# Substitutions in a minibinder against Protein yippee-like

Target, Protein yippee-like: MTAGTERPGEGLQQPTTLHQPSTSESARLSITMGLTYNIYLNSSRIYGCKNCKTHLSNHDDILSRNFRGQHGKAYLFDSVVNVTESEPNERNMTTGRHIVRDIHCRQCKETVGWKYDKAYEASEKYKEGKFILEAELLCTVT

Starting binder: MFEILGRELTREQAIKLLAYVPSYGGYDAPKEEEEKFYRIMVAHFSKFSDEEIARHAKHFAENPERKEKMRKFLESQ

Structure prediction before any mutation:
Amino acid sequence: MTAGTERPGEGLQQPTTLHQPSTSESARLSITMGLTYNIYLNSSRIYGCKNCKTHLSNHDDILSRNFRGQHGKAYLFDSVVNVTESEPNERNMTTGRHIVRDIHCRQCKETVGWKYDKAYEASEKYKEGKFILEAELLCTVT
Amino acid sequence: MFEILGRELTREQAIKLLAYVPSYGGYDAPKEEEEKFYRIMVAHFSKFSDEEIARHAKHFAENPERKEKMRKFLESQ
């Protein structure tokens, strides 16, 4: 039972074919992004990107584990690090209209969740400025 | 006073009901984590007008999962 069931809007990039990408999208993105630095978190319990272990947030920054995302469980975090944000996009969610930005691991570029820029319903405004990380895309880092 | 799911509630009780629904029942959440978020949500809903509280309680009851959480809260009162 979740209080804030949120599904990303229909505008999420869906992998539909695998043949394709003509050139290595990963190589092109790596070249265009250049060198980036990561912030290493300094706490007893850290969540990282499941794919590359880049630190994303502290356990203590979890505000709620009562959310759902595209991949099942999702956690609302007060802050995250080492992500890039997409352009803002309006989405109709089960809790109403929101403006969100997908967030991607800075190192490996995998989508890991989203940031709430705006909630139109007053009851949901507590989310503004906060982040969802999808639990299936996280790991604990020791 | 508010009438929610057949029960008459004070403003304080209605605020706690609205705050309860998003705060409890999360995946593997420790109780102290849920209580910390609950206090945030109580503060959040305490700023609402009576009309907003009533409107959001009605909207919560439209979702079956939320409605069941509301019933659990009311039964514990």

All structures, and all judgments of whether a substitution strengthened, weakened or preserved binding, were computed rather than measured.

## 1. Binder position 44

With phenylalanine in place of His44, the first candidate far outperformed the starting design in silico. Histidine had hydrogen-bonded to the backbone of target Ala122 and Ser123 while resting against Ser123 and Tyr126. Phenylalanine gave up those bonds, kept the packing and added target Lys125, while binder Phe60 gained contact with target Ser123. A nonpolar ring apparently suited this target helix better than a polar one. The candidate became the current lead.

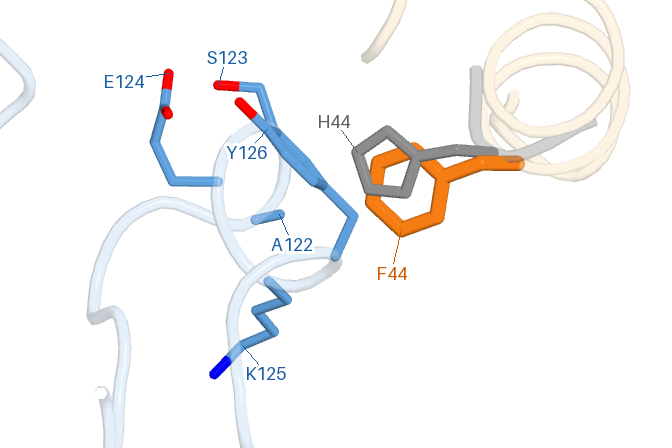
Phenylalanine (orange) in place of binder His44 (gray), with target residues Ala122 to Tyr126 (blue). Each close-up shows one of several predicted models, with close polar atoms joined by dashes; the text follows the consensus of the predictions, so the two can differ.

## 2. Binder positions 26, 33 and 56

Tyrosine in place of Gly26, tryptophan in place of Glu33 and threonine in place of His56 made predicted binding much weaker than the current lead's. The binder shifted, and Tyr26 leaned on target Asn66 where glycine had made a backbone hydrogen bond. Trp33 touched target His59 and Arg65 but lacked the salt bridge to the latter, and Thr56 only grazed target Ser123. Other contacts with target Arg65 and Asn66 also vanished, and no single substitution could be blamed.

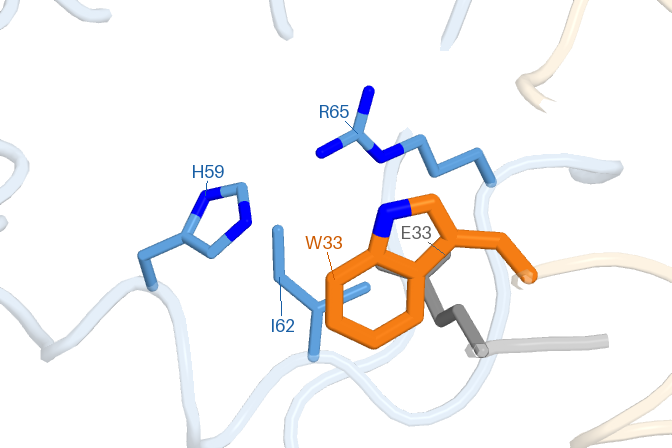
Tryptophan in place of binder Glu33, with target His59, Ile62 and Arg65.

## 3. Binder position 45

Arginine in place of Phe45 was predicted to be strongly deleterious. The ring had lain against target Ser123, whereas the candidate could not be placed reliably on the target. A charge may have been poorly tolerated among the binder's aromatic side chains there.

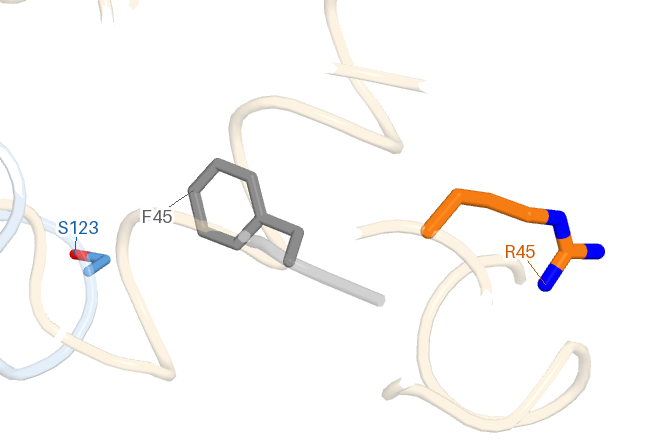
Arginine in place of binder Phe45, overlaid on the earlier pose, with target Ser123.

## 4. Binder positions 37, 65 and 66

A candidate with tyrosine in place of Phe37, aspartate in place of Glu65 and tyrosine in place of Arg66 greatly underperformed the current lead in silico. Phe37 had covered target Leu63, Ser64 and Tyr126, while binder Glu65 and Arg66 had formed salt bridges with target Arg68 and Glu124, respectively. No dependable binding mode emerged. The added hydroxyl, the shorter acid or the lost positive charge could each have contributed.

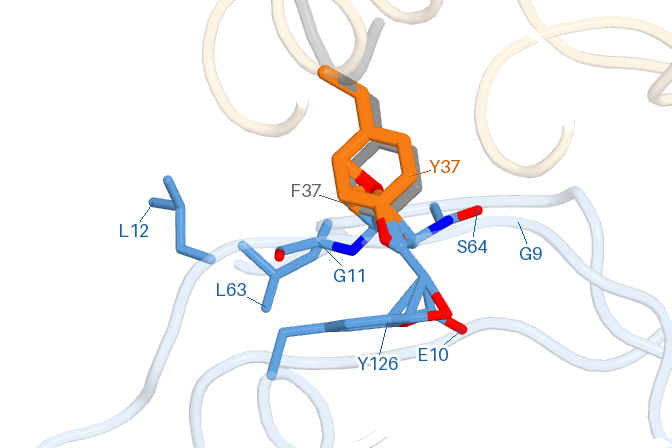
Tyrosine in place of binder Phe37, with target residues including Leu63, Ser64 and Tyr126.

## 5. Binder positions 29, 41 and 60

Leucine in place of Ala29, glutamine in place of Met41 and tyrosine in place of Phe60 were together predicted to destabilize the complex severely. The original residues had touched target Arg65, Tyr126 and Ser123, respectively. With the new arrangement uncertain, crowding by leucine and added polarity at the other two sites remained only possible explanations.

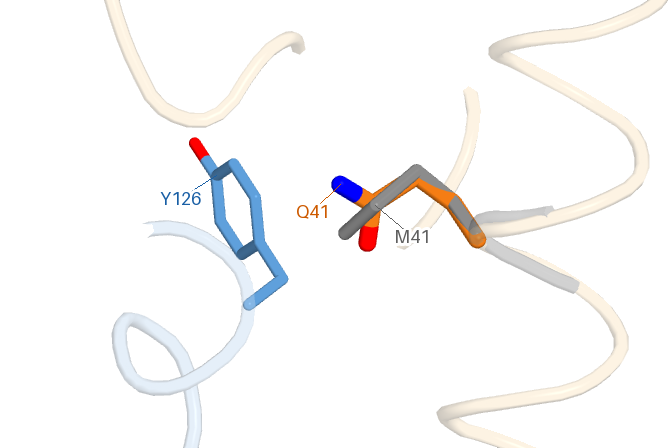
Glutamine in place of binder Met41, overlaid on the earlier pose, with target Tyr126.

## 6. Binder position 48

For valine in place of Phe48, the predicted effect was large and negative. Phenylalanine had reached from a binder loop to target Ala122 and Ser123. Valine kept no consistent contact, probably because it was too short to span the gap.

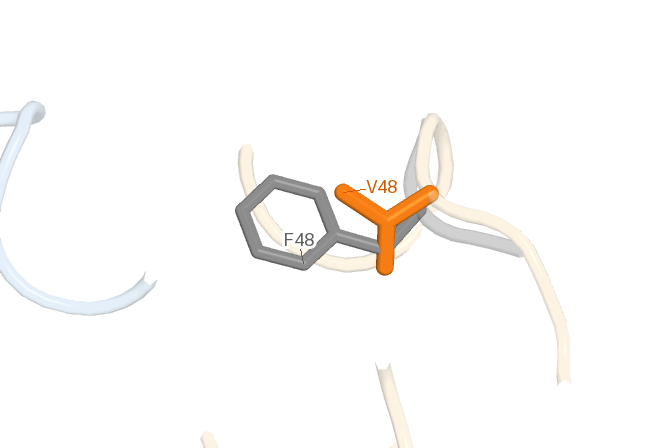
Valine in place of binder Phe48, with the earlier binder overlaid on the new pose.

## 7. Binder position 25

Histidine in place of Gly25 gave far weaker predicted binding. This loop glycine had only brushed target Asn66, and the candidate's placement was unreliable, so contacts did not explain the result. The loop may have needed glycine's small size or backbone freedom.

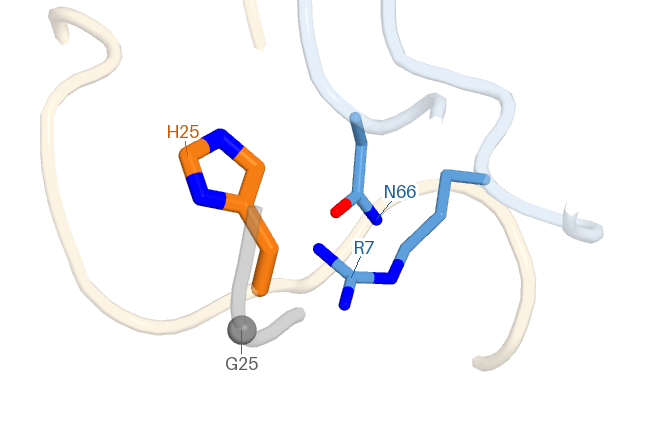
Histidine in place of binder Gly25, with target Arg7 and Asn66.

## 8. Binder position 27

With arginine in place of Tyr27, the candidate underperformed in silico by a wide margin. Tyrosine had packed against target Lys73 and shared a main-chain hydrogen bond with target Arg65. Arginine held no lasting contact, and binder Lys69 lost its hydrogen bond to target Asn66. These basic target residues plausibly repelled another positive charge.

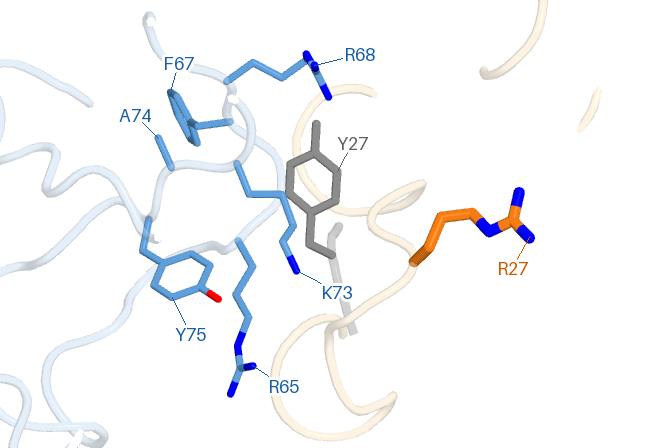
Arginine in place of binder Tyr27, with target residues including Arg65, Arg68 and Lys73.

## 9. Binder positions 22, 36 and 68

Leucine in place of Pro22, arginine in place of Lys36 and lysine in place of Glu68 were jointly predicted to be beneficial. Leu22 kept the backbone hydrogen bond to target Asn66 and added packing against target Tyr126, a natural partner for a nonpolar side chain. Arg36 hydrogen-bonded to the backbone of target Ile62, where lysine had made no persistent contact. Binder position 68 had no steady partner before or after, and binder Phe48 lost touch with target Ser123.

Either new contact could have explained the gain, but neither was isolated. All three substitutions joined Phe44 in the current lead.

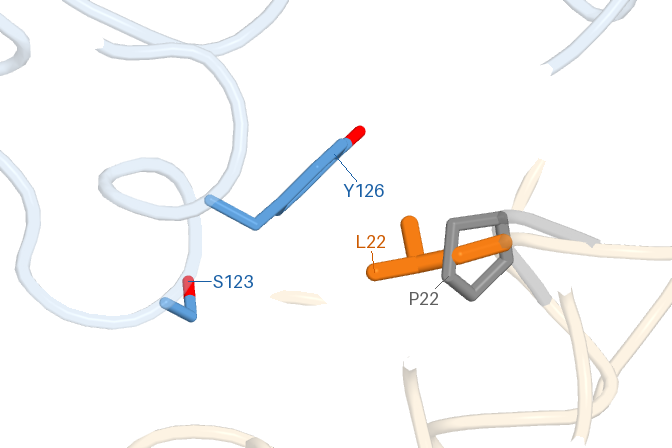
Leucine in place of binder Pro22, with target Ser123 and Tyr126.

## 10. Binder positions 27, 41 and 45

Combining valine in place of Tyr27, arginine in place of Met41 and tyrosine in place of Phe45 had a strongly negative predicted effect relative to the new current lead. The binder sat differently, and these positions left target Arg65, Arg68, Lys73, Ser123 and Tyr126. The Val27 backbone instead bonded to target Arg97, and Tyr45 scarcely reached target Pro88. Arg41 paired with target Glu90 but lay near the like charge of Arg97. The new contacts seemed a poor exchange for the original packing.

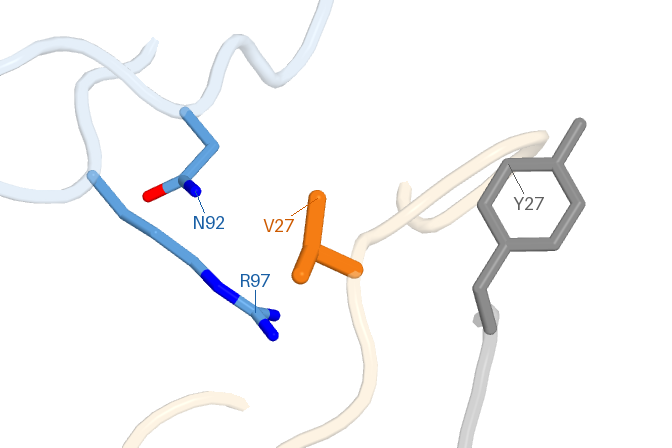
Valine in place of binder Tyr27, with the earlier binder overlaid on the new pose beside target Asn92 and Arg97.

## 11. Binder position 23

Arginine in place of Ser23 was predicted to destabilize the complex greatly. Serine had bonded to target Asn66 through its backbone, which arginine could in principle also do, so that contact alone did not explain the outcome. No reliable pose was found, although bulk or charge may have interfered.

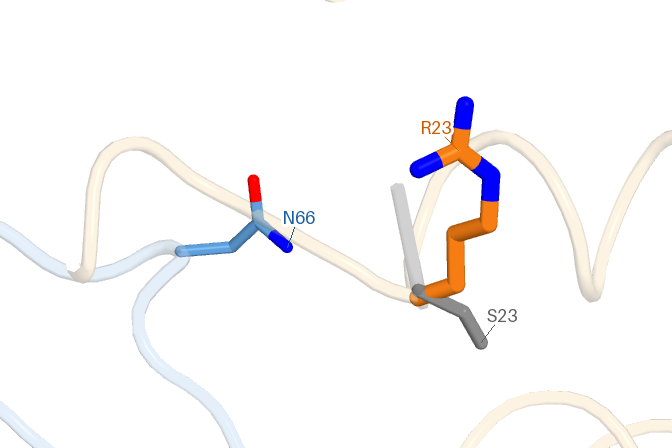
Arginine in place of binder Ser23, overlaid on the earlier pose, with target Asn66.

## 12. Binder position 33

Tryptophan in place of Glu33, this time alone, left predicted binding much weaker. Glutamate had contacted target Ile62 and formed a salt bridge with target Arg65. Tryptophan lay against target His59 and Ile62 but lost Arg65, suggesting that a larger packing surface could not replace the charge pair.

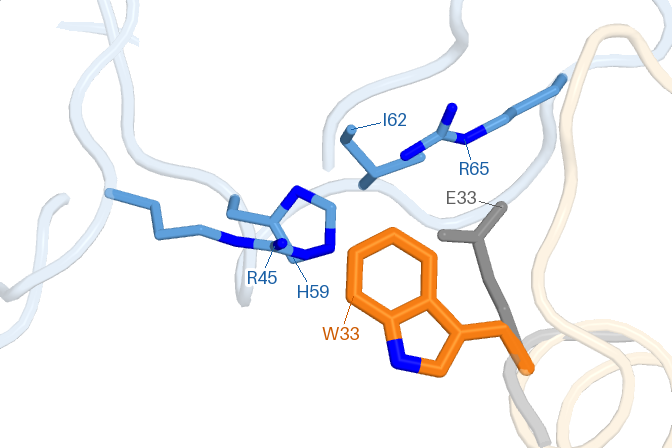
Tryptophan in place of binder Glu33, with target Arg45, His59, Ile62 and Arg65.

## 13. Binder positions 27, 33 and 48

The candidate with glutamate in place of Tyr27, tyrosine in place of Glu33 and tyrosine in place of Phe48 far underperformed the current lead in silico. Tyr33 gained a hydrogen bond to target His59, and Tyr48 gained one to the backbone of target Ala122. However, Glu27 made no steady contact, and the salt bridges from binder positions 33 and 55 to target Arg65 and Glu121 disappeared. Since neither charge at position 27 had preserved its contacts, the tyrosine ring probably mattered there.

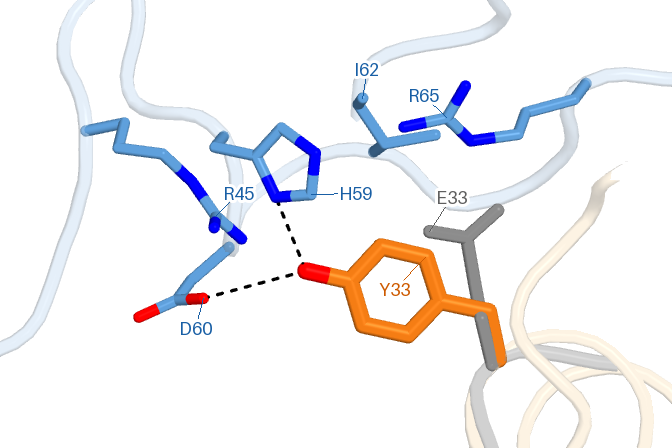
Tyrosine in place of binder Glu33, with target residues including His59, Ile62 and Arg65.

## 14. Binder positions 22, 29 and 44

Alanine in place of Leu22, aspartate in place of Ala29 and alanine in place of Phe44 were predicted to be highly deleterious together. Leu22 and Phe44 had both packed against target Tyr126, and Ala29 against target Arg65. The candidate's position was unresolved. Trimming two nonpolar side chains likely cost packing, though the aspartate's role could not be separated.

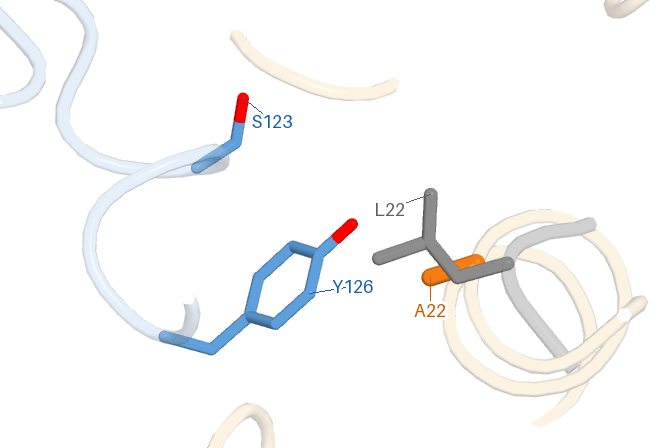
Alanine in place of binder Leu22, overlaid on the earlier pose, with target Ser123 and Tyr126.

## 15. Binder position 44

Isoleucine in place of Phe44 had a large negative predicted effect. The ring had rested on target Ser123 and Tyr126, and without it no trustworthy pose emerged. Because isoleucine is also nonpolar, the site appeared to need a flat aromatic shape as well as hydrophobicity.

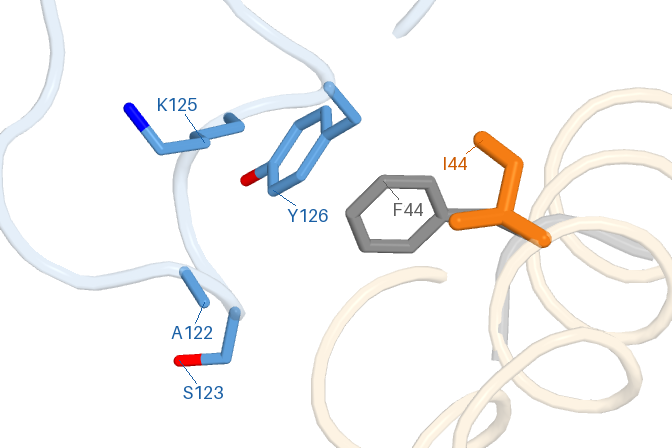
Isoleucine in place of binder Phe44, overlaid on the earlier pose, with target Ala122, Ser123, Lys125 and Tyr126.

## 16. Binder positions 44, 48 and 60

With lysine in place of Phe44, methionine in place of Phe48 and asparagine in place of Phe60, predicted binding was far weaker. The three rings had together covered target Ala122, Ser123 and Tyr126. The candidate had no well-defined placement, consistent with a need for aromatic packing on that helix.

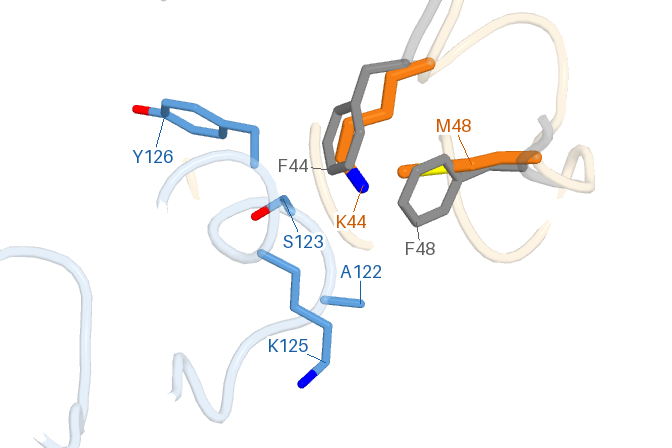
Lysine in place of binder Phe44 and methionine in place of Phe48, overlaid on the earlier pose, with target Ala122, Ser123, Lys125 and Tyr126.

## Final design and target preferences

Candidate 9 was best overall, carrying Leu22, Arg36, Phe44 and Lys68. It far outperformed the starting design in silico, and its interface was predicted with confidence.

Final binder: MFEILGRELTREQAIKLLAYVLSYGGYDAPKEEEERFYRIMVAFFSKFSDEEIARHAKHFAENPERKKKMRKFLESQ

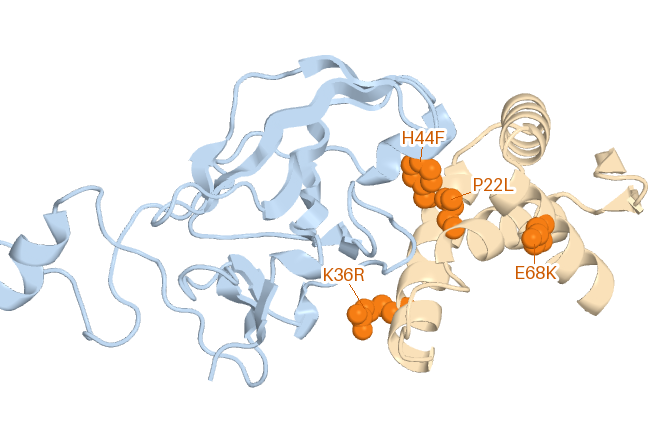
The final complex, with the target pale blue, the binder pale orange and side chains that differ from the start as orange spheres.

The predictions favored aromatic and nonpolar side chains around target Ala122, Ser123 and Tyr126. Single substitutions supported phenylalanine at binder positions 44, 45 and 48, while Leu22, Phe37, Met41 and Phe60 were tested only in combinations.

Along the target loop from Ile62 to Lys73, they favored binder Tyr27 for packing and Glu33 for pairing with target Arg65, with small residues at binder positions 23 and 25 beside target Asn66. Binder Arg36 may have helped through its hydrogen bond. Binder Arg55, Glu65 and Arg66 complemented the charges of target Glu121, Arg68 and Glu124, though their separate contributions were untested.

The predictions disfavored shrinking or charging the binder's interface rings, enlarging Ser23 or Gly25, and trading the Glu33 salt bridge for aromatic bulk.